The target, a bacterial phosphopantetheine adenylyltransferase: MNHKIVIYPGTFDPMHMGHIDIIERASRIFDEVIIAIAVNIDKNPLFTVEERMDLAIGATSHLKNIKALSTDGLIADFAKTHKACGLIRGLRHVSDFEFEFQMATMNNHLNPDVSTLLMVTSDKYVHINSSMVKNVSKLNGDIAKYVPANVLSALKSKFN

The starting design, an 81-residue minibinder: MFFIDFEDEELDFIEIKYEKNYEGPDGEIASGILFILHLKNGKELRFFFPLNEETFEMSEEGKRDFREFLRKVSRAIERNQ

Folding the sequences together gives this model.
Amino acid sequence: MNHKIVIYPGTFDPMHMGHIDIIERASRIFDEVIIAIAVNIDKNPLFTVEERMDLAIGATSHLKNIKALSTDGLIADFAKTHKACGLIRGLRHVSDFEFEFQMATMNNHLNPDVSTLLMVTSDKYVHINSSMVKNVSKLNGDIAKYVPANVLSALKSKFN
Amino acid sequence: MFFIDFEDEELDFIEIKYEKNYEGPDGEIASGILFILHLKNGKELRFFFPLNEETFEMSEEGKRDFREFLRKVSRAIERNQ
């Protein structure tokens, strides 16, 4: 039986349409996608882990094979625990390829049953990152087309 | 020397995995990194780069081959954009 479980790790503070694009593509390719939300992120997250999990679940409610879970340890161990066959990484620029190769080598050494899956970011979303989303929202800019509706609402609540 | 033929199909995603006992076409067994280029039509293109088991480094010849591979993959991605 080839039940393919993949993990999409990240901070997701917050999730944006670049993330959704990758999740939707992975959802069509694999049997299950686990969004793995990092507990230990930079020193000033806008959203708590619980908020980021709720936003991820709401933003992917149109998909039937998505889970959102938090993790505070090595992603290789998390992947082993959940019997994942792959770790998804978004690739925005070809110049990041060498870094992703080095990371994949280390992760596969720790867990040889787990591949790294590089998904090239759509041109439509290559310019979106969570920092840009937060900065534009803080200045009351229109970000509706860059984030899911639930994330838009949450950002408005944080900055009012 | 790396020949990459996408046959006018777009790259879907790149799979990277470490293989401890990869068997080459000549029957040689080596450890290293396997790249699998997944095309949107389901075709797979496979490229293997041996690594030293103690240092996890490529040989100098391997590094040259890997740089050429990166260049060709980069050009293919850029053409599809």
């Amino acid at each position: 039986m080839n039940h393919k479980i993949v993990i999409y790790p990240g901070t997701f503070d917050p999730m944006h349409m670049g993330h959704i694009d990758i999740i939707e593509r992975a959802s069509r390719i694999f049997d299950e996608v686990i969004i793995a939300i990092a507990v230990n992120i930079d020193k000033n997250p806008l959203f708590t882990v619980e908020e980021r999990m709720d936003l991820a679940i709401g933003a992917t409610s149109h998909l039937k094979n998505i889970k959102a879970l938090s993790t505070d340890g090595l992603i290789a161990d998390f992947a082993k625990t959940h019997k994942a066959c792959g770790l998804i990484r978004g690739l925005r620029h070809v110049s990041d390829f060498e870094f992703e190769f080095q990371m994949a080598t280390m992760n596969n050494h720790l867990n040889p049953d787990v591949s790294t899956l590089l998904m090239v970011t759509s041109d439509k979303y290559v310019h979106i990152n969570s920092s840009m989303v937060k900065n534009v929202s803080k200045l009351n800019g229109d970000i509706a087309k860059y984030v899911p509706a639930n994330v838009l609402s949450a950002l408005k609540s944080k900055f009012n | 020397m790396f020949f990459i033929d996408f046959e006018d199909e777009e790259l879907d995603f790149i799979e990277i995995k470490y293989e401890k006992n990869y068997e080459g076409p000549d029957g040689e067994i080596a450890s290293g990194i396997l790249f699998i280029l997944h095309l949107k039509n389901g075709k797979e293109l496979r490229f293997f780069f041996p690594l030293n088991e103690e240092t996890f480094e490529m040989s100098e010849e391997g590094k040259r081959d890997f740089r050429e591979f990166l260049r060709k993959v980069s050009r293919a991605i850029e053409r599809n954009q």

The site combined a target strand (S115 to V120) with a helical face running from V94 to H109. The binder's first strand paired with the target strand through backbone hydrogen bonds from I14 and I16, while its F13 lay against target I29, F30, L117 and M119. Binder I33, F35, F66 and L70 gathered around target F97 and F101. All structures and binding effects here are predictions, not measurements, and may be mistaken. Each variant was compared with the baseline, the best design up to that point.

The variant I14->W/K17->N/F35->Y/L70->I was predicted to destabilize the complex severely. It could not be placed reliably on the target, so there were no new contacts to read. Binder I14, F35 and L70 had all touched target F97, and K17 had rested on target S115. Disturbing several neighbors of one aromatic ring may have been too much, but no single substitution could be blamed.

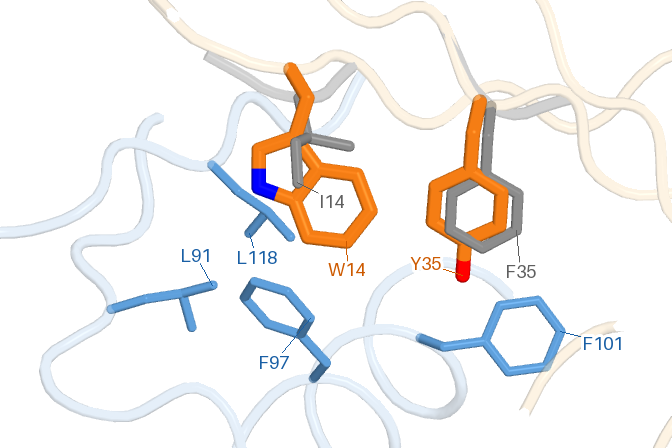
I14->W and F35->Y near target F97, F101 and L118, with old side chains in gray, new ones in orange and target residues in blue. Dashes in these pictures mark polar contacts in a single prediction; a bond that most other predictions lack is treated as absent in the text.

I33->M/V73->L was predicted to stabilize the complex, and became the baseline. Methionine kept the contact that I33 had made with target F101. On the binder's helix, V73 had only grazed target F97, whereas the longer leucine packed against it. That extra reach is a plausible source of the gain, although the flexible methionine may have contributed too.

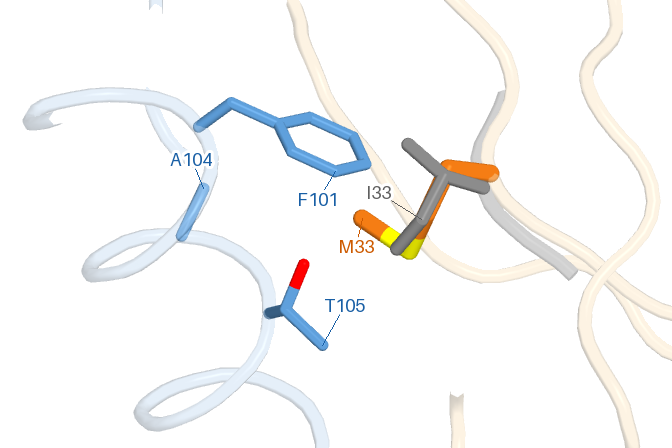
I33->M beside target F101, A104 and T105.

For F13->H/I14->H, the prediction was a strong destabilization, with no dependable binding mode. Binder F13 had covered the nonpolar patch of target I29, F30, L117 and M119, and I14 had touched target F97 while pairing with the backbone of L118. Histidine's ring nitrogens need hydrogen-bond partners, which these greasy side chains probably could not supply.

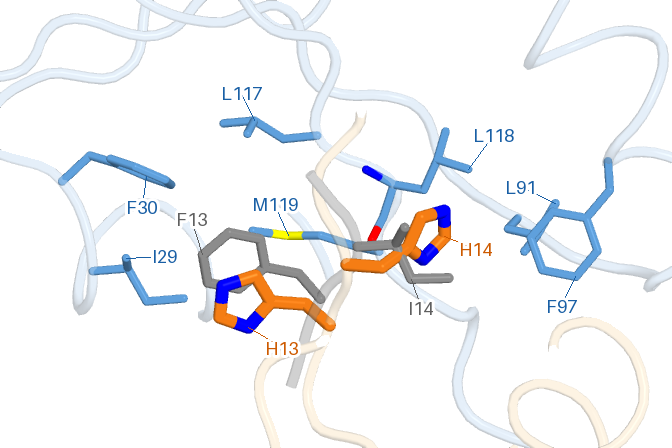
F13->H and I14->H laid onto the earlier design's pose, near target I29, F30, F97, L117, L118 and M119.

I14->L/L70->F/Q81->D was expected to destabilize the complex. Binder L14 kept its backbone bond and added packing on target L118, and F70 stayed on target F97 while exchanging E98 for V94. However, D81 put a negative charge beside target D123, and binder M58 lost target F101. Charge repulsion and the lost packing were both possible causes.

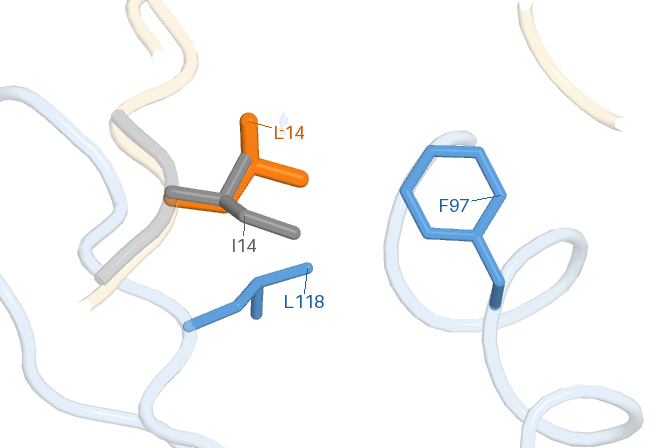
I14->L beside target F97 and L118.

The pair I16->V/L70->P was also predicted to destabilize the complex. The smaller valine preserved the contacts with target A104, L118 and T116. Proline kept target F97 but lost E98, and binder D12 gave up its backbone hydrogen bond to target R25. Proline lacks the amide hydrogen that a helix relies on, so it may have strained the binder's helix.

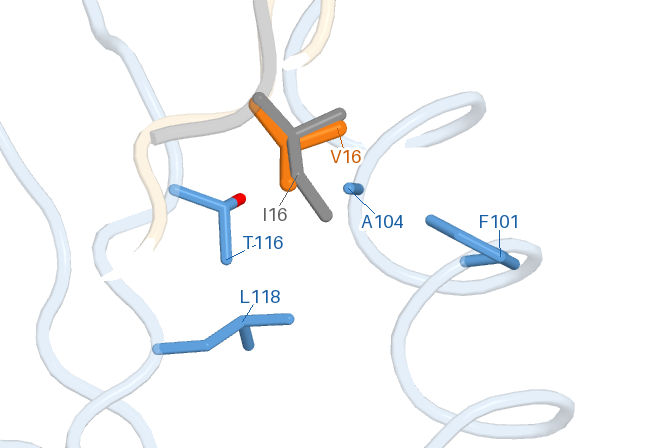
I16->V among target F101, A104, T116 and L118.

On its own, L73->I destabilized the modelled complex. Both isomers packed on target F97, but with isoleucine, binder M58 no longer reached target F101. Isoleucine, like the original valine, branches at the beta carbon and suits a helix less well than leucine, so shape seemed to matter here as well as hydrophobicity.

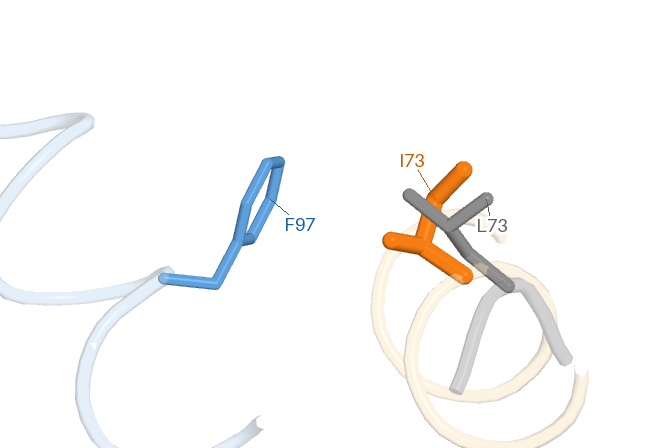
L73->I against target F97.

I16->L was predicted to stabilize the complex and was carried forward. Leucine retained the backbone pairing with target T116 and the packing on A104 and L118, and it also reached F101. Nearby, binder M33 gained target T105 and binder L51 gained target F101. Moving the branch one carbon outward apparently improved the fit between the target's strand and helix.

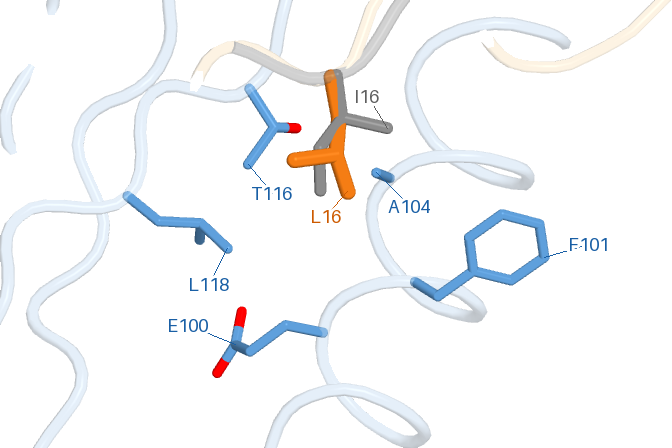
I16->L among target E100, F101, A104, T116 and L118.

A large predicted destabilization followed L16->N/K17->Y/Q81->Y, which left the binder without a credible position on the target. Binder K17 and Q81 had made only glancing contacts, whereas L16 had sat among target F101, A104 and L118. A polar amide in that hydrophobic recess was the likeliest culprit, though the tyrosines could not be cleared.

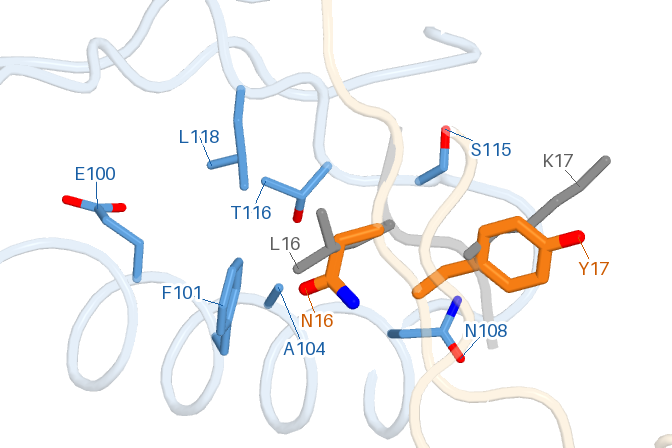
L16->N and K17->Y near target F101, A104, N108, S115, T116 and L118.

F66->Y left the predicted stability essentially unchanged and was not kept. Tyrosine packed on target F101 as phenylalanine had, so the hydroxyl seemed to be tolerated. Binder L70 picked up target V94, and binder Q81 reached target V120 and the backbone of R92, without any net benefit.

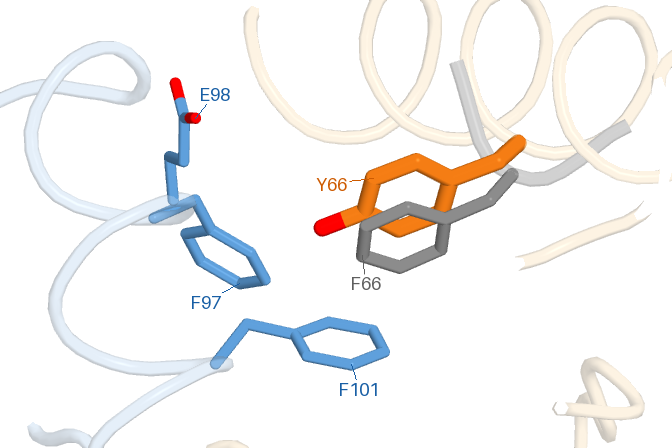
F66->Y near target F97, E98 and F101.

L16->Q/Y18->H/F66->M was computed to destabilize the complex. Binder Q16 hydrogen-bonded to target T105 and the backbone of F101, but abandoned A104 and L118. Binder H18 reached beyond target N108 to T105 and H109, hydrogen-bonding to the latter. Meanwhile M66 scarcely met target F101, binder L51 and M58 lost that ring, and binder I14 lost target F97. The new hydrogen bonds apparently did not repay the lost nonpolar packing.

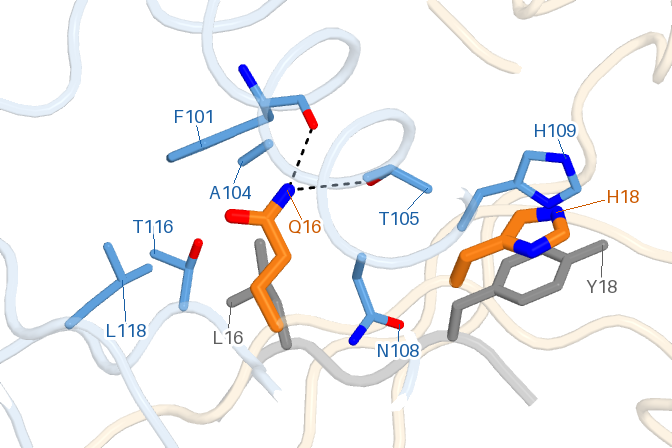
L16->Q and Y18->H near target F101, A104, T105, N108, H109 and L118.

The single substitution D12->Q was predicted to stabilize the complex, giving a new baseline. The aspartate's backbone had hydrogen-bonded to target R25, while glutamine instead packed on target I29. Binder F13 lost target M119 in the process. A longer, uncharged side chain probably suited the edge of this hydrophobic patch better than a short carboxylate.

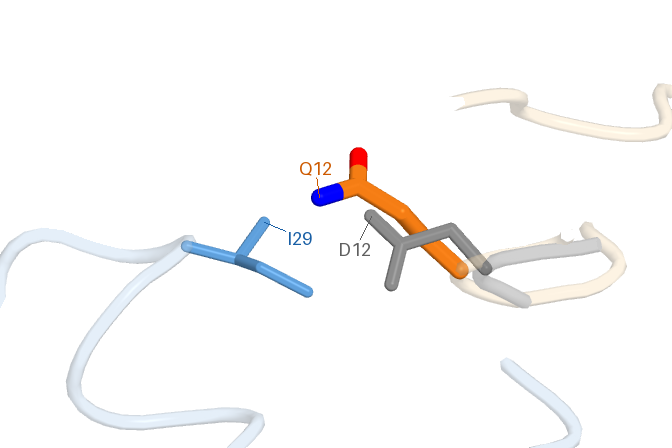
D12->Q beside target I29.

N52->D/L70->K made no appreciable difference to the predicted stability, and the baseline stood. Binder position 52 had no lasting target contact in either form. Lysine packed on target V94 and F97 just as leucine had, presumably because its aliphatic stem can stand in for a hydrophobic side chain.

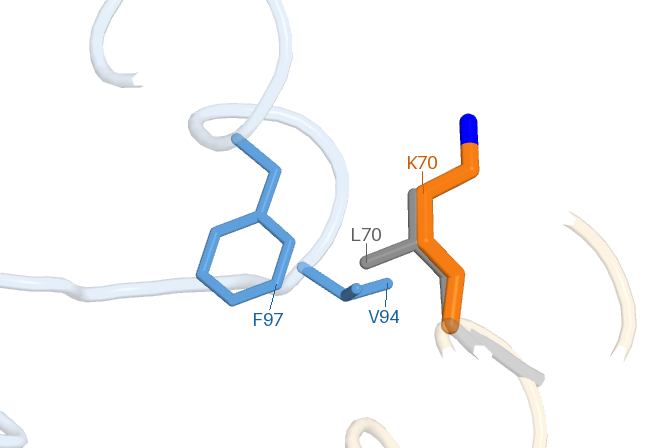
L70->K against target V94 and F97.

With Y18->L/F48->L/S59->D, the complex was predicted to be more stable, and all three substitutions were retained. Binder Y18 had packed only on target N108. Leucine lay against T105, N108 and H109, and its backbone hydrogen-bonded to N108. Binder positions 48 and 59 stayed clear of the target, making the closer fit at 18 the visible explanation, although effects on the binder's own fold remained possible.

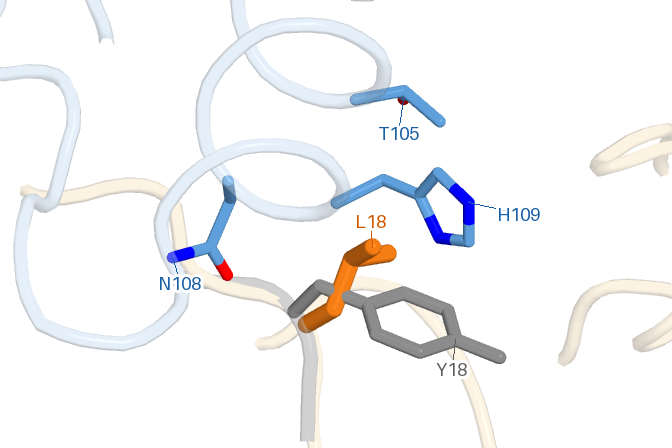
Y18->L against target T105, N108 and H109.

D8->N was predicted neither to stabilize nor to destabilize the complex, and was dropped. This binder loop position made no sustained contact with the target, with or without its charge.

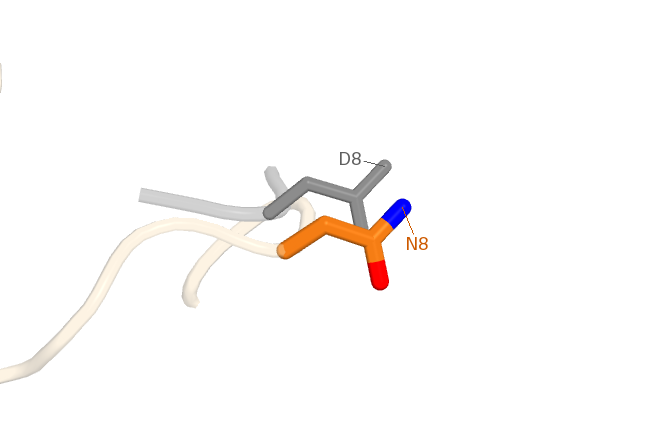
D8->N, with no target residue close enough to be drawn.

L11->F/L51->W was predicted to destabilize the complex greatly. Binder position 11 lost its faint contact with target V120. Where L51 had packed on target F101, tryptophan merely brushed T105. Binder M58 also lost target F101, M33 lost target A104 and F56 lost target T105. Despite some gains elsewhere, the pattern suggested that the bulky indole had displaced its neighbors from the target helix.

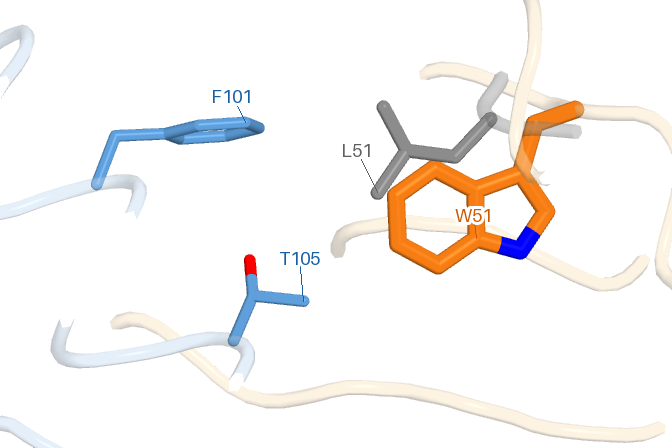
L51->W near target F101 and T105.

Shortening an acidic side chain, E15->D, destabilized the predicted complex. Aspartate still hydrogen-bonded to target S115 and touched L117, but no longer packed on S115. Since the charge was unchanged, the loss probably reflected glutamate's extra methylene, and perhaps aspartate's poorer fit in a strand.

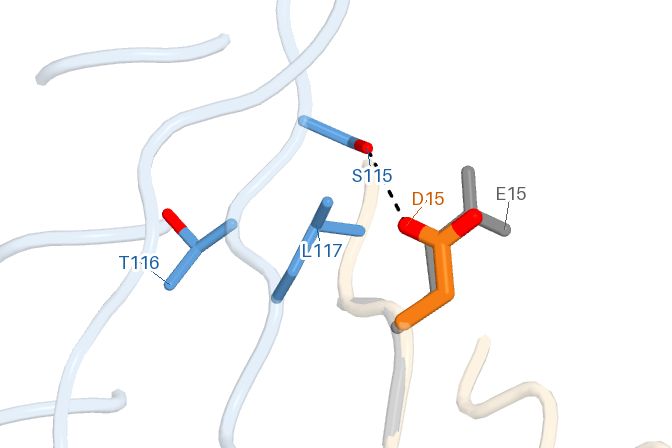
E15->D beside target S115, T116 and L117.

F35->Y/M58->K/F66->L brought a large predicted destabilization. Binder F35 had packed on target F97 and F101, but tyrosine kept only a marginal contact with F101. Binder K58 left that ring, although L66 stayed on it. Binder F56 lost target T105 and H109, and a new hydrogen bond from binder E53 to H109 did not rescue the design. Adding a hydroxyl and a charge to this nonpolar cluster may have loosened it.

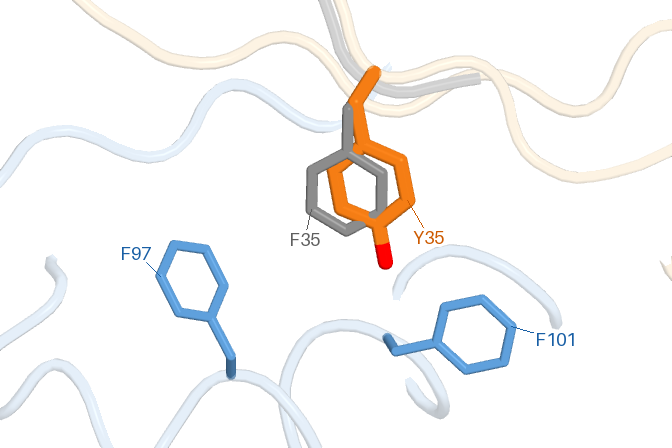
F35->Y near target F97 and F101.

G24->T/F35->V/F66->Y/L70->K was predicted to stabilize the complex and replaced the baseline. Binder position 24 remained away from the target. The small V35 kept target F97 but released F101, while Y66 now spanned both rings. Binder K70 stayed on target V94 and traded F97 for a salt bridge with E98, and binder L16 and F69 gained target F97. F66->Y and L70->K had each appeared in a neutral variant, so the room freed by valine may have let them settle differently, but no variant isolated that effect.

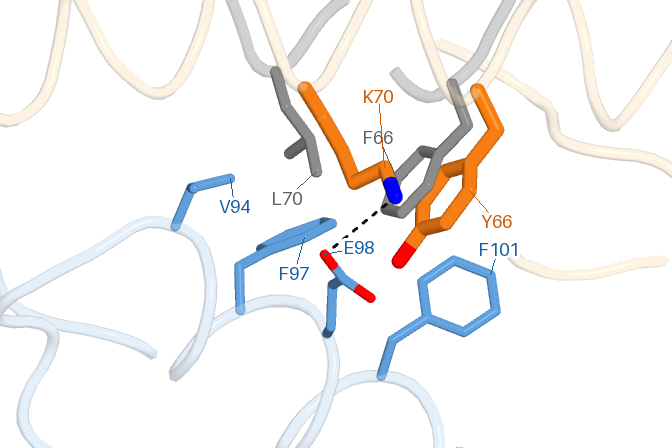
F66->Y and L70->K among target V94, F97, E98 and F101.

That variant was the best of the run, with a confidently modelled interface and a complex predicted to be far more stable than the starting one.

Its sequence: MFFIDFEDEELQFIELKLEKNYETPDGEIASGMLVILHLKNGKELRFLFPLNEETFEMDEEGKRDYREFKRKLSRAIERNQ

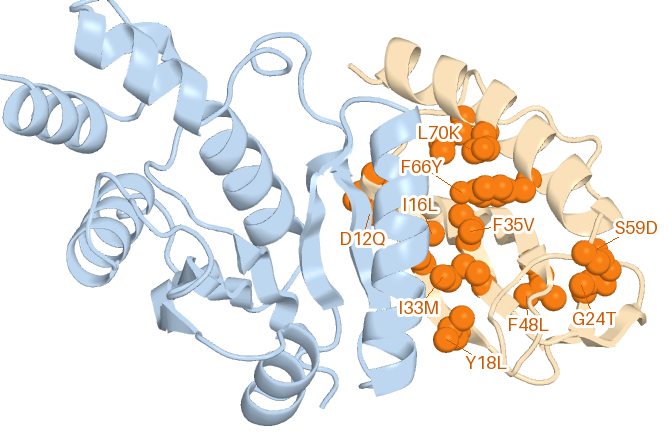
The whole final complex, with the target in pale blue, the binder in pale orange and side chains that differ from the start as orange spheres.

For this target, the predictions favored a binder strand paired through positions 14 and 16 with target L118 and T116, together with close, mostly nonpolar packing around target F97 and F101. Along that strand, they favored glutamine at 12 beside target I29, phenylalanine at 13 on the adjoining hydrophobic patch, isoleucine at 14, glutamate at 15 against target S115, and leucine at 16 and 18 against the target helix. Around the two target rings, the best design used the binder's M33, V35, L51, M58, Y66 and L73, with K70 offering both an aliphatic stem to target V94 and a charge to E98.

The predictions argued against isoleucine at 73 and aspartate at 15, each tested alone. With less certainty, because they came in combinations, they also disfavored polar side chains at 13, 14, 16 and 58, tyrosine at 35, tryptophan at 14 or 51, proline in the binder's helix, and an acidic residue next to target D123.